The target was an Asp23/Gls24 family envelope stress response protein from Rhodococcus. Its binding site spanned the N-terminal segment, an early helix, and the end of a later helix with its adjoining loop. All structures and outcomes described here were computed rather than measured.

Target sequence: MNPGSAAQANAADLVVDAALSVPGVVGLHRGAFGEVATYLPGRRVEGVRLTDQLCAVHIVVRIPADLPAVADAVRVRVSPLVDVPVQVTIEDVHAGEREGAPS

Starting nanobody: EVQVVESGGGLVQPGGSLRLSCAASGFTSDSSKLVMGWYRQAPGNQHERVAIILPGDYTVYPDSVKGRFTISRDNAKNTGYLQMNSLKSEDTAVYYCAALNPKTDDYYYWGQGTQVTVSS

This is the structural model for those sequences.
Amino acid sequence: MNPGSAAQANAADLVVDAALSVPGVVGLHRGAFGEVATYLPGRRVEGVRLTDQLCAVHIVVRIPADLPAVADAVRVRVSPLVDVPVQVTIEDVHAGEREGAPS
Amino acid sequence: EVQVVESGGGLVQPGGSLRLSCAASGFTSDSSKLVMGWYRQAPGNQHERVAIILPGDYTVYPDSVKGRFTISRDNAKNTGYLQMNSLKSEDTAVYYCAALNPKTDDYYYWGQGTQVTVSS
């Protein structure tokens, strides 16, 4: 039994999960021109450029935060998922949400 | 051969707790190197991932279960777990465990599913 396309694993998707697992990371960033992406059949994974030489991960971080420490944590958590060096870039920061949404 | 088998489903009242187990066997790698996840499907809905655990035991949850569900694993037993607390009627679904080796596999190995029903 296969629960459908949401179950399909790809290294770039796992890299996104690892990045989002880091406290303070609120999202991935596709670069100013959408250039940071991994292209797959019928879709693309934004914020991760995974090649046979490099895994580039571009993130958005909620402030206040120790930005170098957040970037390092992302690199550490992504590294076991790929066979190439990992490069993390913080493209943008957010001050956080101000909604009164339930938790 | 690789096998993934869920257990621990059942009927529970709202506000209750339940712990699901996922026995993974036949992988050539140590279970600490696997990606393991829990997905659920209610009738008429798409599959929803409710937890994932990565090498290094880092975890990701959607907002719908964050703070209530906890994924973990016991590498000595090659077994993953999903602890579900503060259960709600909307948590009613068939729950599936999924596992893969991120270095070698392009797809998850799936179990047959275990029913969780939250009803008063």
């Amino acid at each position: 039994m296969n629960p459908g396309s949401a179950a399909q694993a790809n290294a770039a998707d796992l890299v996104v999960d690892a990045a989002l697992s880091v406290p303070g990371v609120v999202g991935l960033h596709r670069g100013a021109f959408g250039e940071v992406a991994t292209y797959l059949p019928g879709r693309r994974v934004e914020g991760v450029r995974l090649t046979d030489q490099l895994c580039a991960v571009h993130i958005v971080v909620r402030i206040p935060a120790d930005l170098p420490a957040v970037a390092d944590a992302v690199r550490v958590r992504v590294s076991p998922l790929v066979d190439v060096p990992v490069q993390v870039t913080i493209e943008d920061v957010h001050a956080g949400e101000r909604e009164g949404a339930p938790s | 051969e690789v096998q993934v088998v869920e257990s621990g489903g059942g009927l529970v009242q709202p506000g209750g707790s339940l712990r699901l187990s996922c026995a993974a066997s036949g992988f050539t790698s140590d279970s600490s190197k696997l990606v393991m996840g829990w997905y659920r499907q209610a009738p008429g809905n798409q599959h929803e991932r409710v937890a994932i655990i990565l090498p290094g035991d880092y975890t990701v949850y959607p907002d719908s279960v964050k703070g209530r569900f906890t994924i973990s694993r016991d590498n000595a037993k090659n077994t993953g777990y999903l602890q579900m607390n503060s259960l709600k009627s909307e948590d009613t679904a068939v729950y599936y465990c999924a596992a893969l080796n991120p270095k070698t596999d392009d797809y998850y190995y799936w179990g047959q599913g275990t029913q969780v029903t939250v009803s008063s």

Numbering is sequential along each chain, with no antibody scheme, and residues are the binder's unless marked as the target's. Initially, CDR2 lay across both helices, while CDR3 reached target Ala7, Ala9 and Pro80 to Asp83. Arg49 and Lys103 formed salt bridges with target Asp17 and Asp83, respectively. Each round modified the best design so far, called the reference.

Round 1 tried Y58D+V60K+Y107F. Tyr58 had rested against target Arg77, Val60 had met target Asp17 and Ser21, and Tyr107 had grazed target Gln8 and Ala9. The variant's predicted hold was far weaker, and it was discarded. No reliable pose emerged, but charges replacing two CDR2 packing residues may have been costly, despite opposite charges nearby.

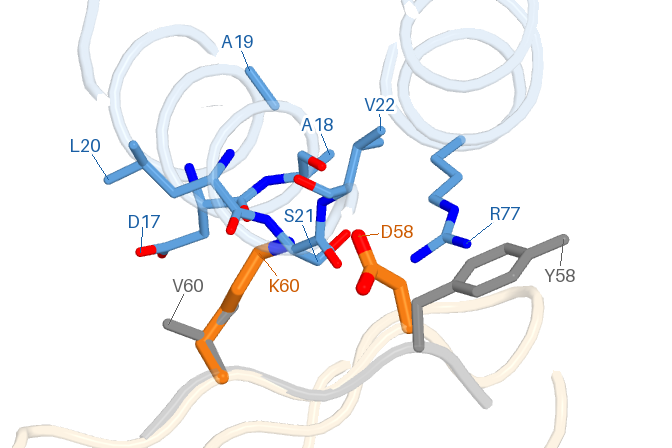
V60K and Y58D overlaid on the reference pose near target Asp17, Ser21 and Arg77, with old side chains gray, new ones orange and target residues blue. Only one of the repeated predictions is pictured each time, with dashes for its possible hydrogen bonds; the text follows the consensus of the predictions, so the two can differ.

Round 2 made V60L+Y107D, replacing the valine beside target Asp17 and Ser21 and the tyrosine near target Gln8 and Ala9. The pair rendered the modelled binder far stickier and became the reference. Leu60 additionally reached target Leu20, while Asp107 met target Gln8 and hydrogen-bonded to the backbone of target Ala9. Longer hydrophobic reach, the new polar contact or both could explain the gain.

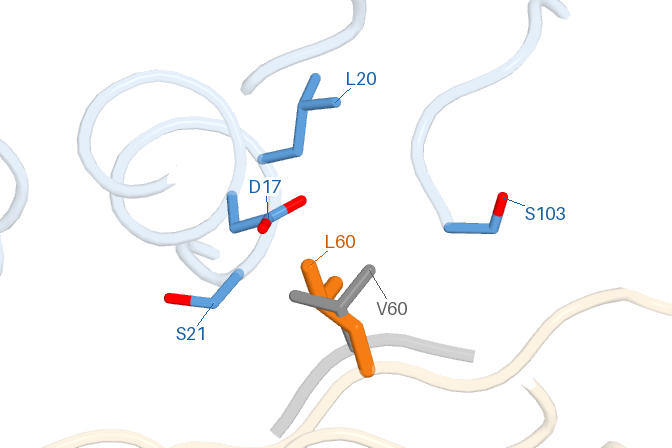
V60L beside target Asp17, Leu20 and Ser21.

Round 3 introduced L54Q+D107L. Leu54 had covered target Asp17 and Ala18, and Asp107 had engaged target Gln8 and Ala9. Affinity was expected to decrease, so the reference stood. Gln54 hydrogen-bonded to the backbone of target Leu14 and touched target Ala18 and Leu81. That apparently did not offset the losses: Leu107 lacked the hydrogen bond to target Ala9, and Tyr96 left target Pro3.

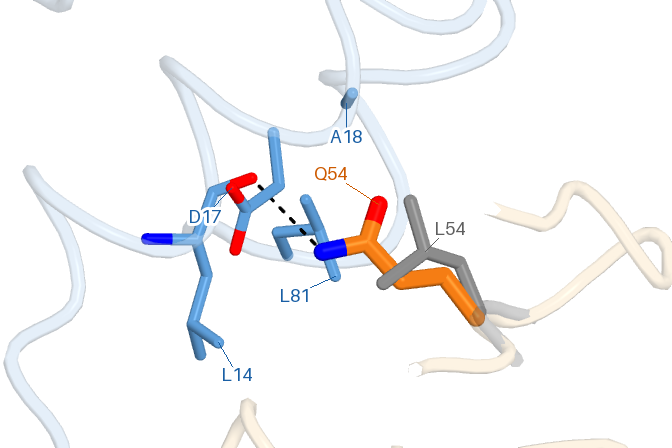
L54Q among target Leu14, Asp17, Ala18 and Leu81.

Round 4 tested V35F+I52K. Val35 in CDR1 had contacted target Leu14, and Ile52 in CDR2 had brushed target Leu14 and Asp17. With these introduced, predicted binding weakened sharply, and neither was kept. The complex could not be modelled confidently; a bulky ring or a charge may have fitted poorly beside the target's leucine.

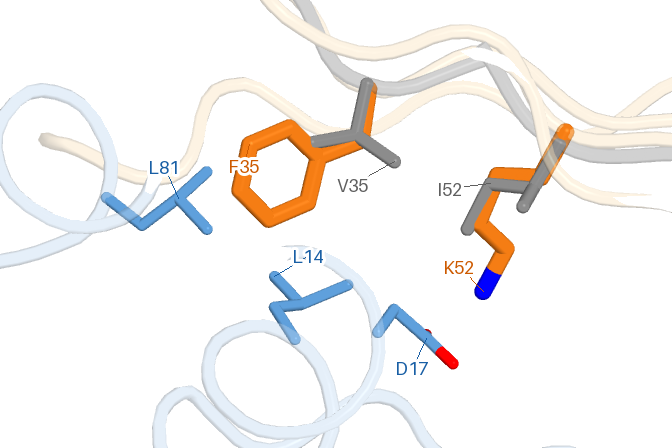
V35F and I52K overlaid on the reference pose near target Leu14, Asp17 and Leu81.

Round 5 combined Y58F+T104V+D107Y. Tyr58 had touched target Arg77, Thr104 had no stable partner, and Asp107 had engaged target Gln8 and Ala9. The set was predicted to weaken binding and was dropped. Phe58 preserved its contact and Val104 made none, while Tyr107 only skimmed target Ala9, suggesting that the aspartate's lost interactions mattered.

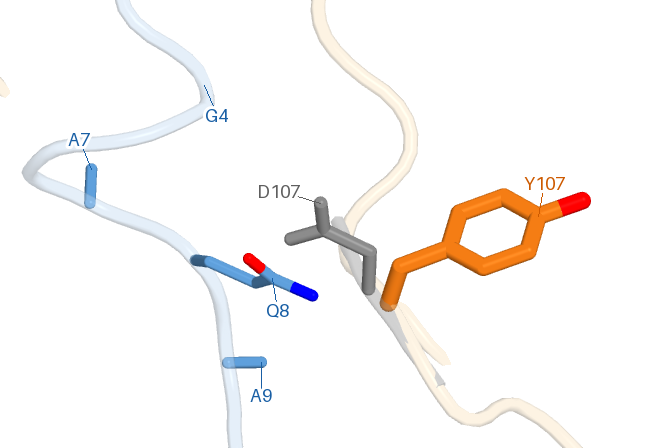
D107Y near target Ala7, Gln8 and Ala9.

Round 6 applied G56F+Y58W+K103R. Gly56 had no lasting contact, Tyr58 had met target Arg77, and Lys103 had engaged target Pro80, the Val82 backbone and Asp83. Against the reference, computed binding was inferior, and the variant was set aside. Phe56 reached target Pro80, Trp58 stayed on target Arg77, and Arg103 kept the salt bridge while adding backbone hydrogen bonds. These richer contacts did not explain the decline.

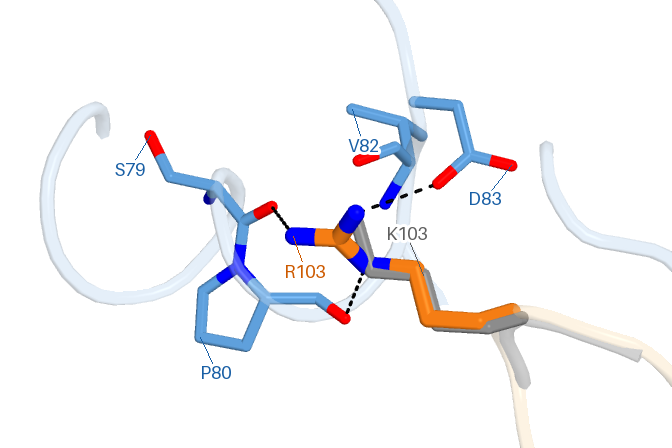
K103R beside target Ser79, Pro80, Val82 and Asp83.

Round 7 made Y58Q+K103W, replacing the ring on target Arg77 and the lysine paired with target Asp83. The predicted hold was much weaker, leaving the reference in place. No dependable pose was found, although tryptophan could not have formed the salt bridge and glutamine offered less packing surface.

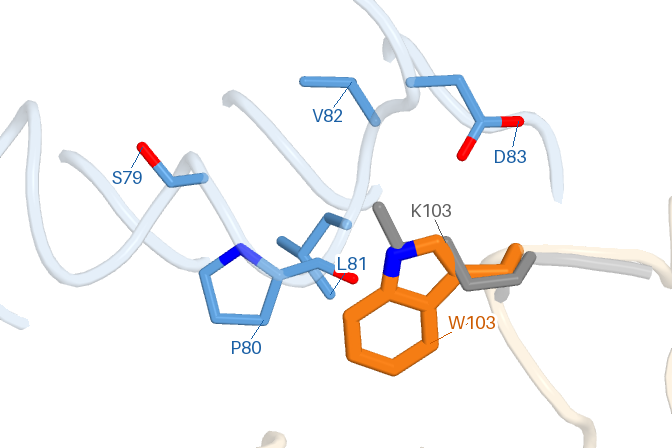
K103W overlaid on the reference pose near target Ser79 to Asp83.

Round 8 tried D30G+Y58W+D106N. Asp30 had no persistent contact, Tyr58 had lain against target Arg77, and Asp106 had grazed target Ala9. These changes made the modelled binder stickier and entered the reference. Trp58 and Asn106 kept the same partners, Gly30 had none, and Asp107 lost its packing against target Gln8. The contacts offered no clear explanation, though a broader ring or reduced negative charge might have helped.

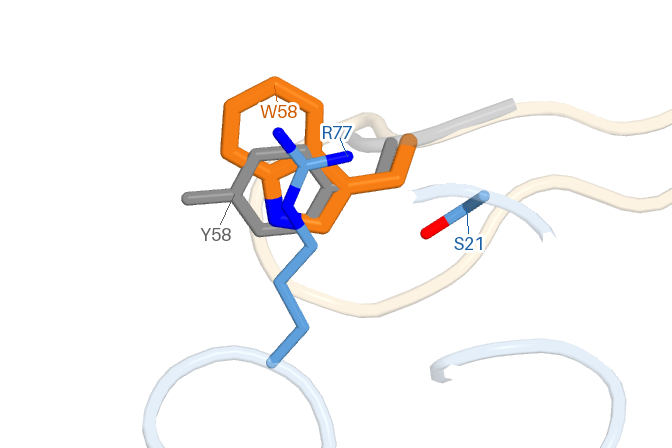
Y58W near target Ser21 and Arg77.

Round 9 introduced W58E+L60I+P102L. Trp58 had touched target Arg77, Leu60 had covered target Asp17, Leu20 and Ser21, and Pro102 had met target Leu81. Affinity was expected to fall steeply, and the reference stayed. Without a trustworthy pose, the lost ring, altered branching and a less constrained CDR3 all remained possible causes.

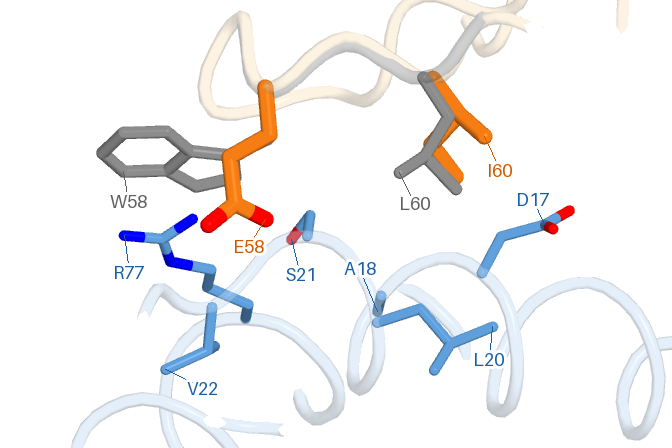
L60I and W58E overlaid on the reference pose near target Asp17, Leu20, Ser21 and Arg77.

Round 10 tested D107T+Y108F. Both old residues had touched target Ala9, Asp107 only lightly. With the pair in place, predicted binding weakened, so neither advanced. Thr107 brushed target Gln8 and Ala9, Phe108 retained its contact, and Tyr96 lost target Pro3. Removing the charge or the tyrosine hydroxyl may have shifted how the binder sat.

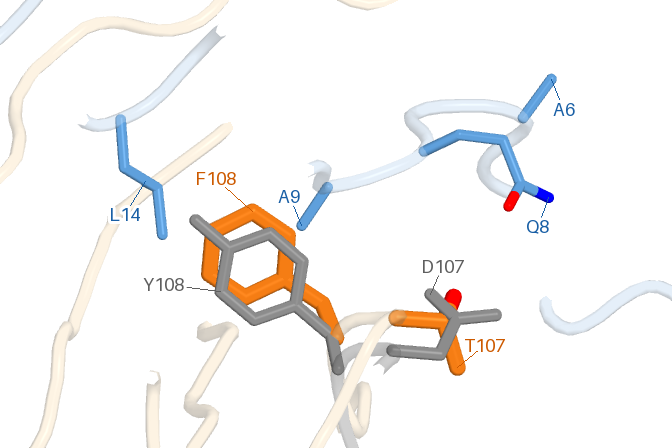
Y108F and D107T near target Ala6, Gln8, Ala9 and Leu14.

Round 11 applied K103A+Y108Q. Lys103 had held target Pro80, Val82 and Asp83, and Tyr108 had rested on target Ala9. The pair was predicted to weaken binding greatly and was rejected. The pose was uncertain, but losing a salt bridge and an aromatic surface plausibly loosened CDR3.

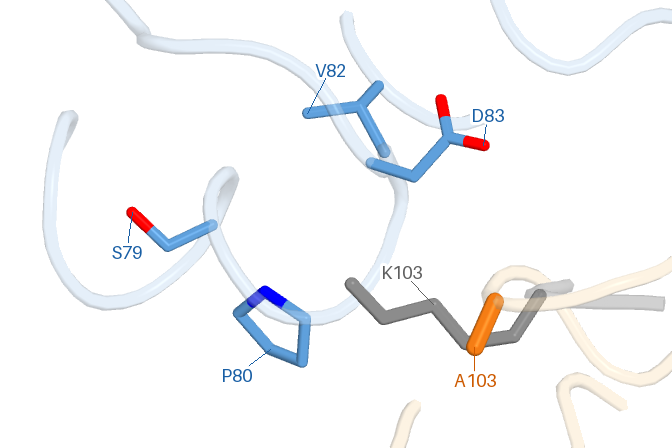
K103A near target Ser79, Pro80, Val82 and Asp83.

Round 12 combined W58Y+N106E+D107Y. Trp58 had contacted target Arg77, while Asn106 and Asp107 had skimmed target Ala9. Computed binding was far inferior to that of the reference, which was retained. No convincing pose emerged. Since Tyr58 and Tyr107 had coexisted in the starting complex, Glu106 or the combination may have been responsible.

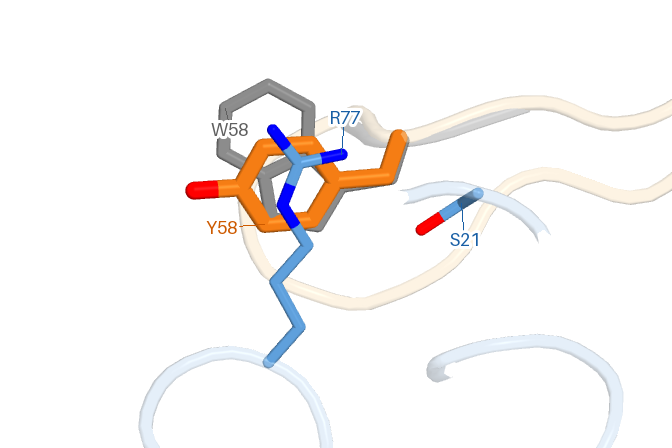
W58Y near target Ser21 and Arg77.

Round 13 made W58D+Y108L, replacing the rings against target Arg77 and Ala9. The variant's predicted hold was far weaker, and it was dropped. It could not be placed reliably; the result suggested that at least one of the rings mattered.

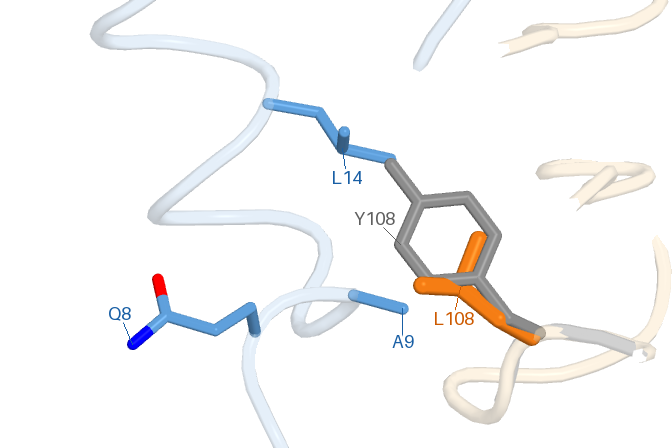
Y108L overlaid on the reference pose near target Gln8, Ala9 and Leu14.

Round 14 tried W58F+N101R. Trp58 had lain against target Arg77, and Asn101 had no regular partner. The pair rendered the modelled binder stickier and became the reference. Phe58 stayed on target Arg77, and Arg101 found no stable contact. Lys103 gained packing with target Leu81 and Asp83 but lost its hydrogen bond to target Val82. A resettled CDR3, added positive charge or the smaller ring might have contributed.

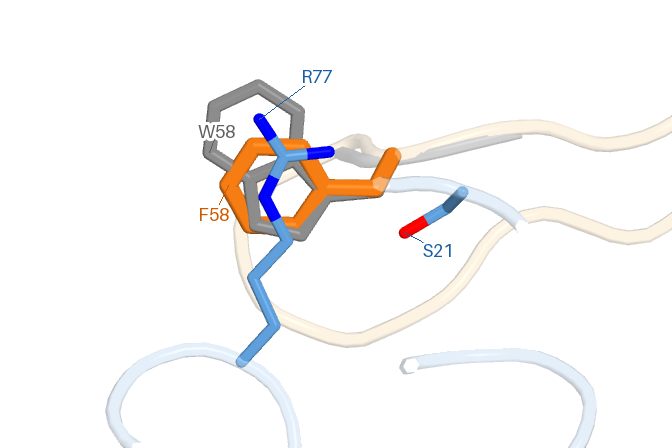
W58F near target Ser21 and Arg77.

Round 15 introduced L60V+K103R+D107Y. Leu60 had covered target Asp17, Leu20 and Ser21, Lys103 had lined target Pro80 to Asp83, and Asp107 had grazed target Ala9. Affinity was expected to decrease, so the reference held. Val60 lost target Leu20, Arg103 lost target Pro80, and Tyr96 lost target Pro3. These losses apparently outweighed gains that included Tyr107 against target Gln8 and backbone hydrogen bonds to target Ala7 and Ala9.

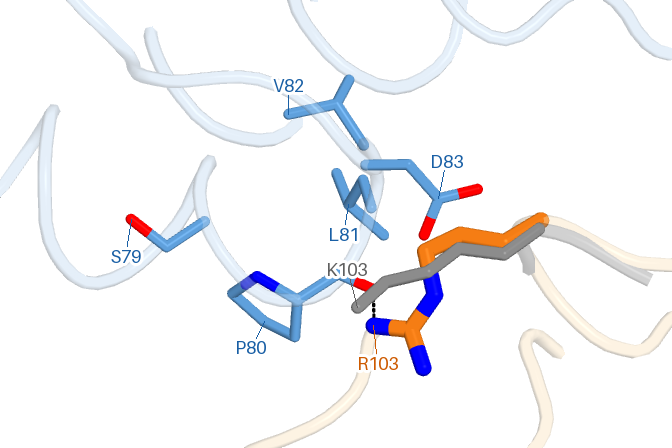
K103R beside target Ser79 to Asp83.

Round 16 tested L34Y+F58Y+L60V. Leu34 had no consistent contact, Phe58 had met target Arg77, and Leu60 had spanned target Asp17, Leu20 and Ser21. With these changes, predicted binding weakened, and none was kept. Tyr34 found no partner and Tyr58 stayed on target Arg77, but Val60 again fell short of target Leu20, a plausible cause.

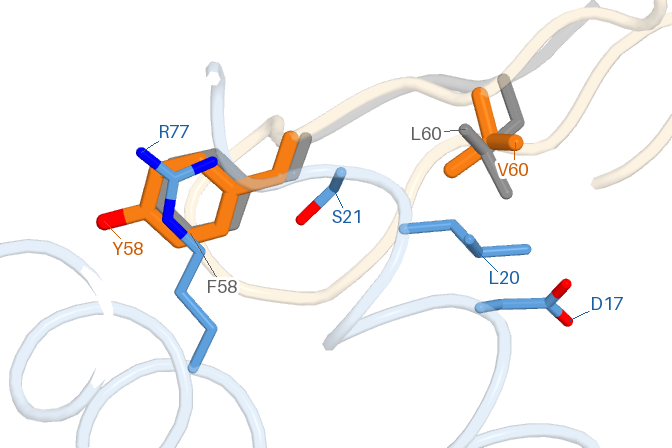
L60V and F58Y near target Asp17, Leu20, Ser21 and Arg77.

The best design came from round 14. It carried D30G+Y58F+V60L+N101R+D106N+Y107D and was predicted to bind far better than the start, with a confidently modelled interface.

Final sequence: EVQVVESGGGLVQPGGSLRLSCAASGFTSGSSKLVMGWYRQAPGNQHERVAIILPGDFTLYPDSVKGRFTISRDNAKNTGYLQMNSLKSEDTAVYYCAALRPKTDNDYYWGQGTQVTVSS

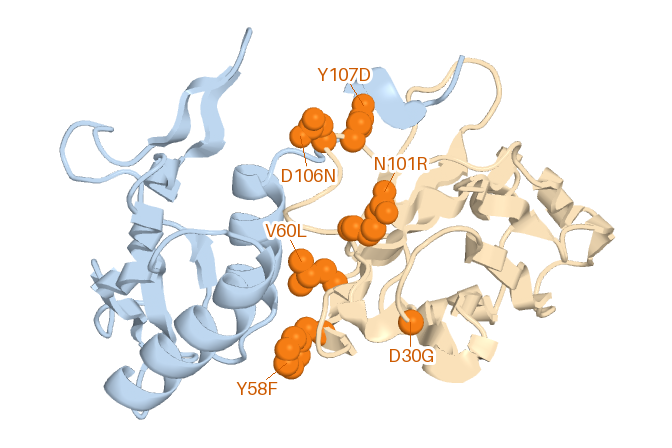
The final complex, with the target pale blue, the binder pale orange and side chains differing from the start as orange spheres.

Overall, the predictions favored leucine at position 60, reaching target Leu20, and an aromatic ring at 58 against target Arg77, with phenylalanine in the best design. In CDR3 they favored Lys103 paired with target Asp83, and Asp107 and Tyr108 beside target Ala9. Unvaried framework residues completed the interface: Arg49 paired with target Asp17, while Tyr39, His47, Tyr96 and Trp110 cradled the target's N-terminal segment. Because changes always came in groups, each preference remained an inference. The predictions disfavored designs with acids or glutamine at 58, replacements for Leu60, Lys103, Asp107 or Tyr108, or added bulk and charge beside target Leu14.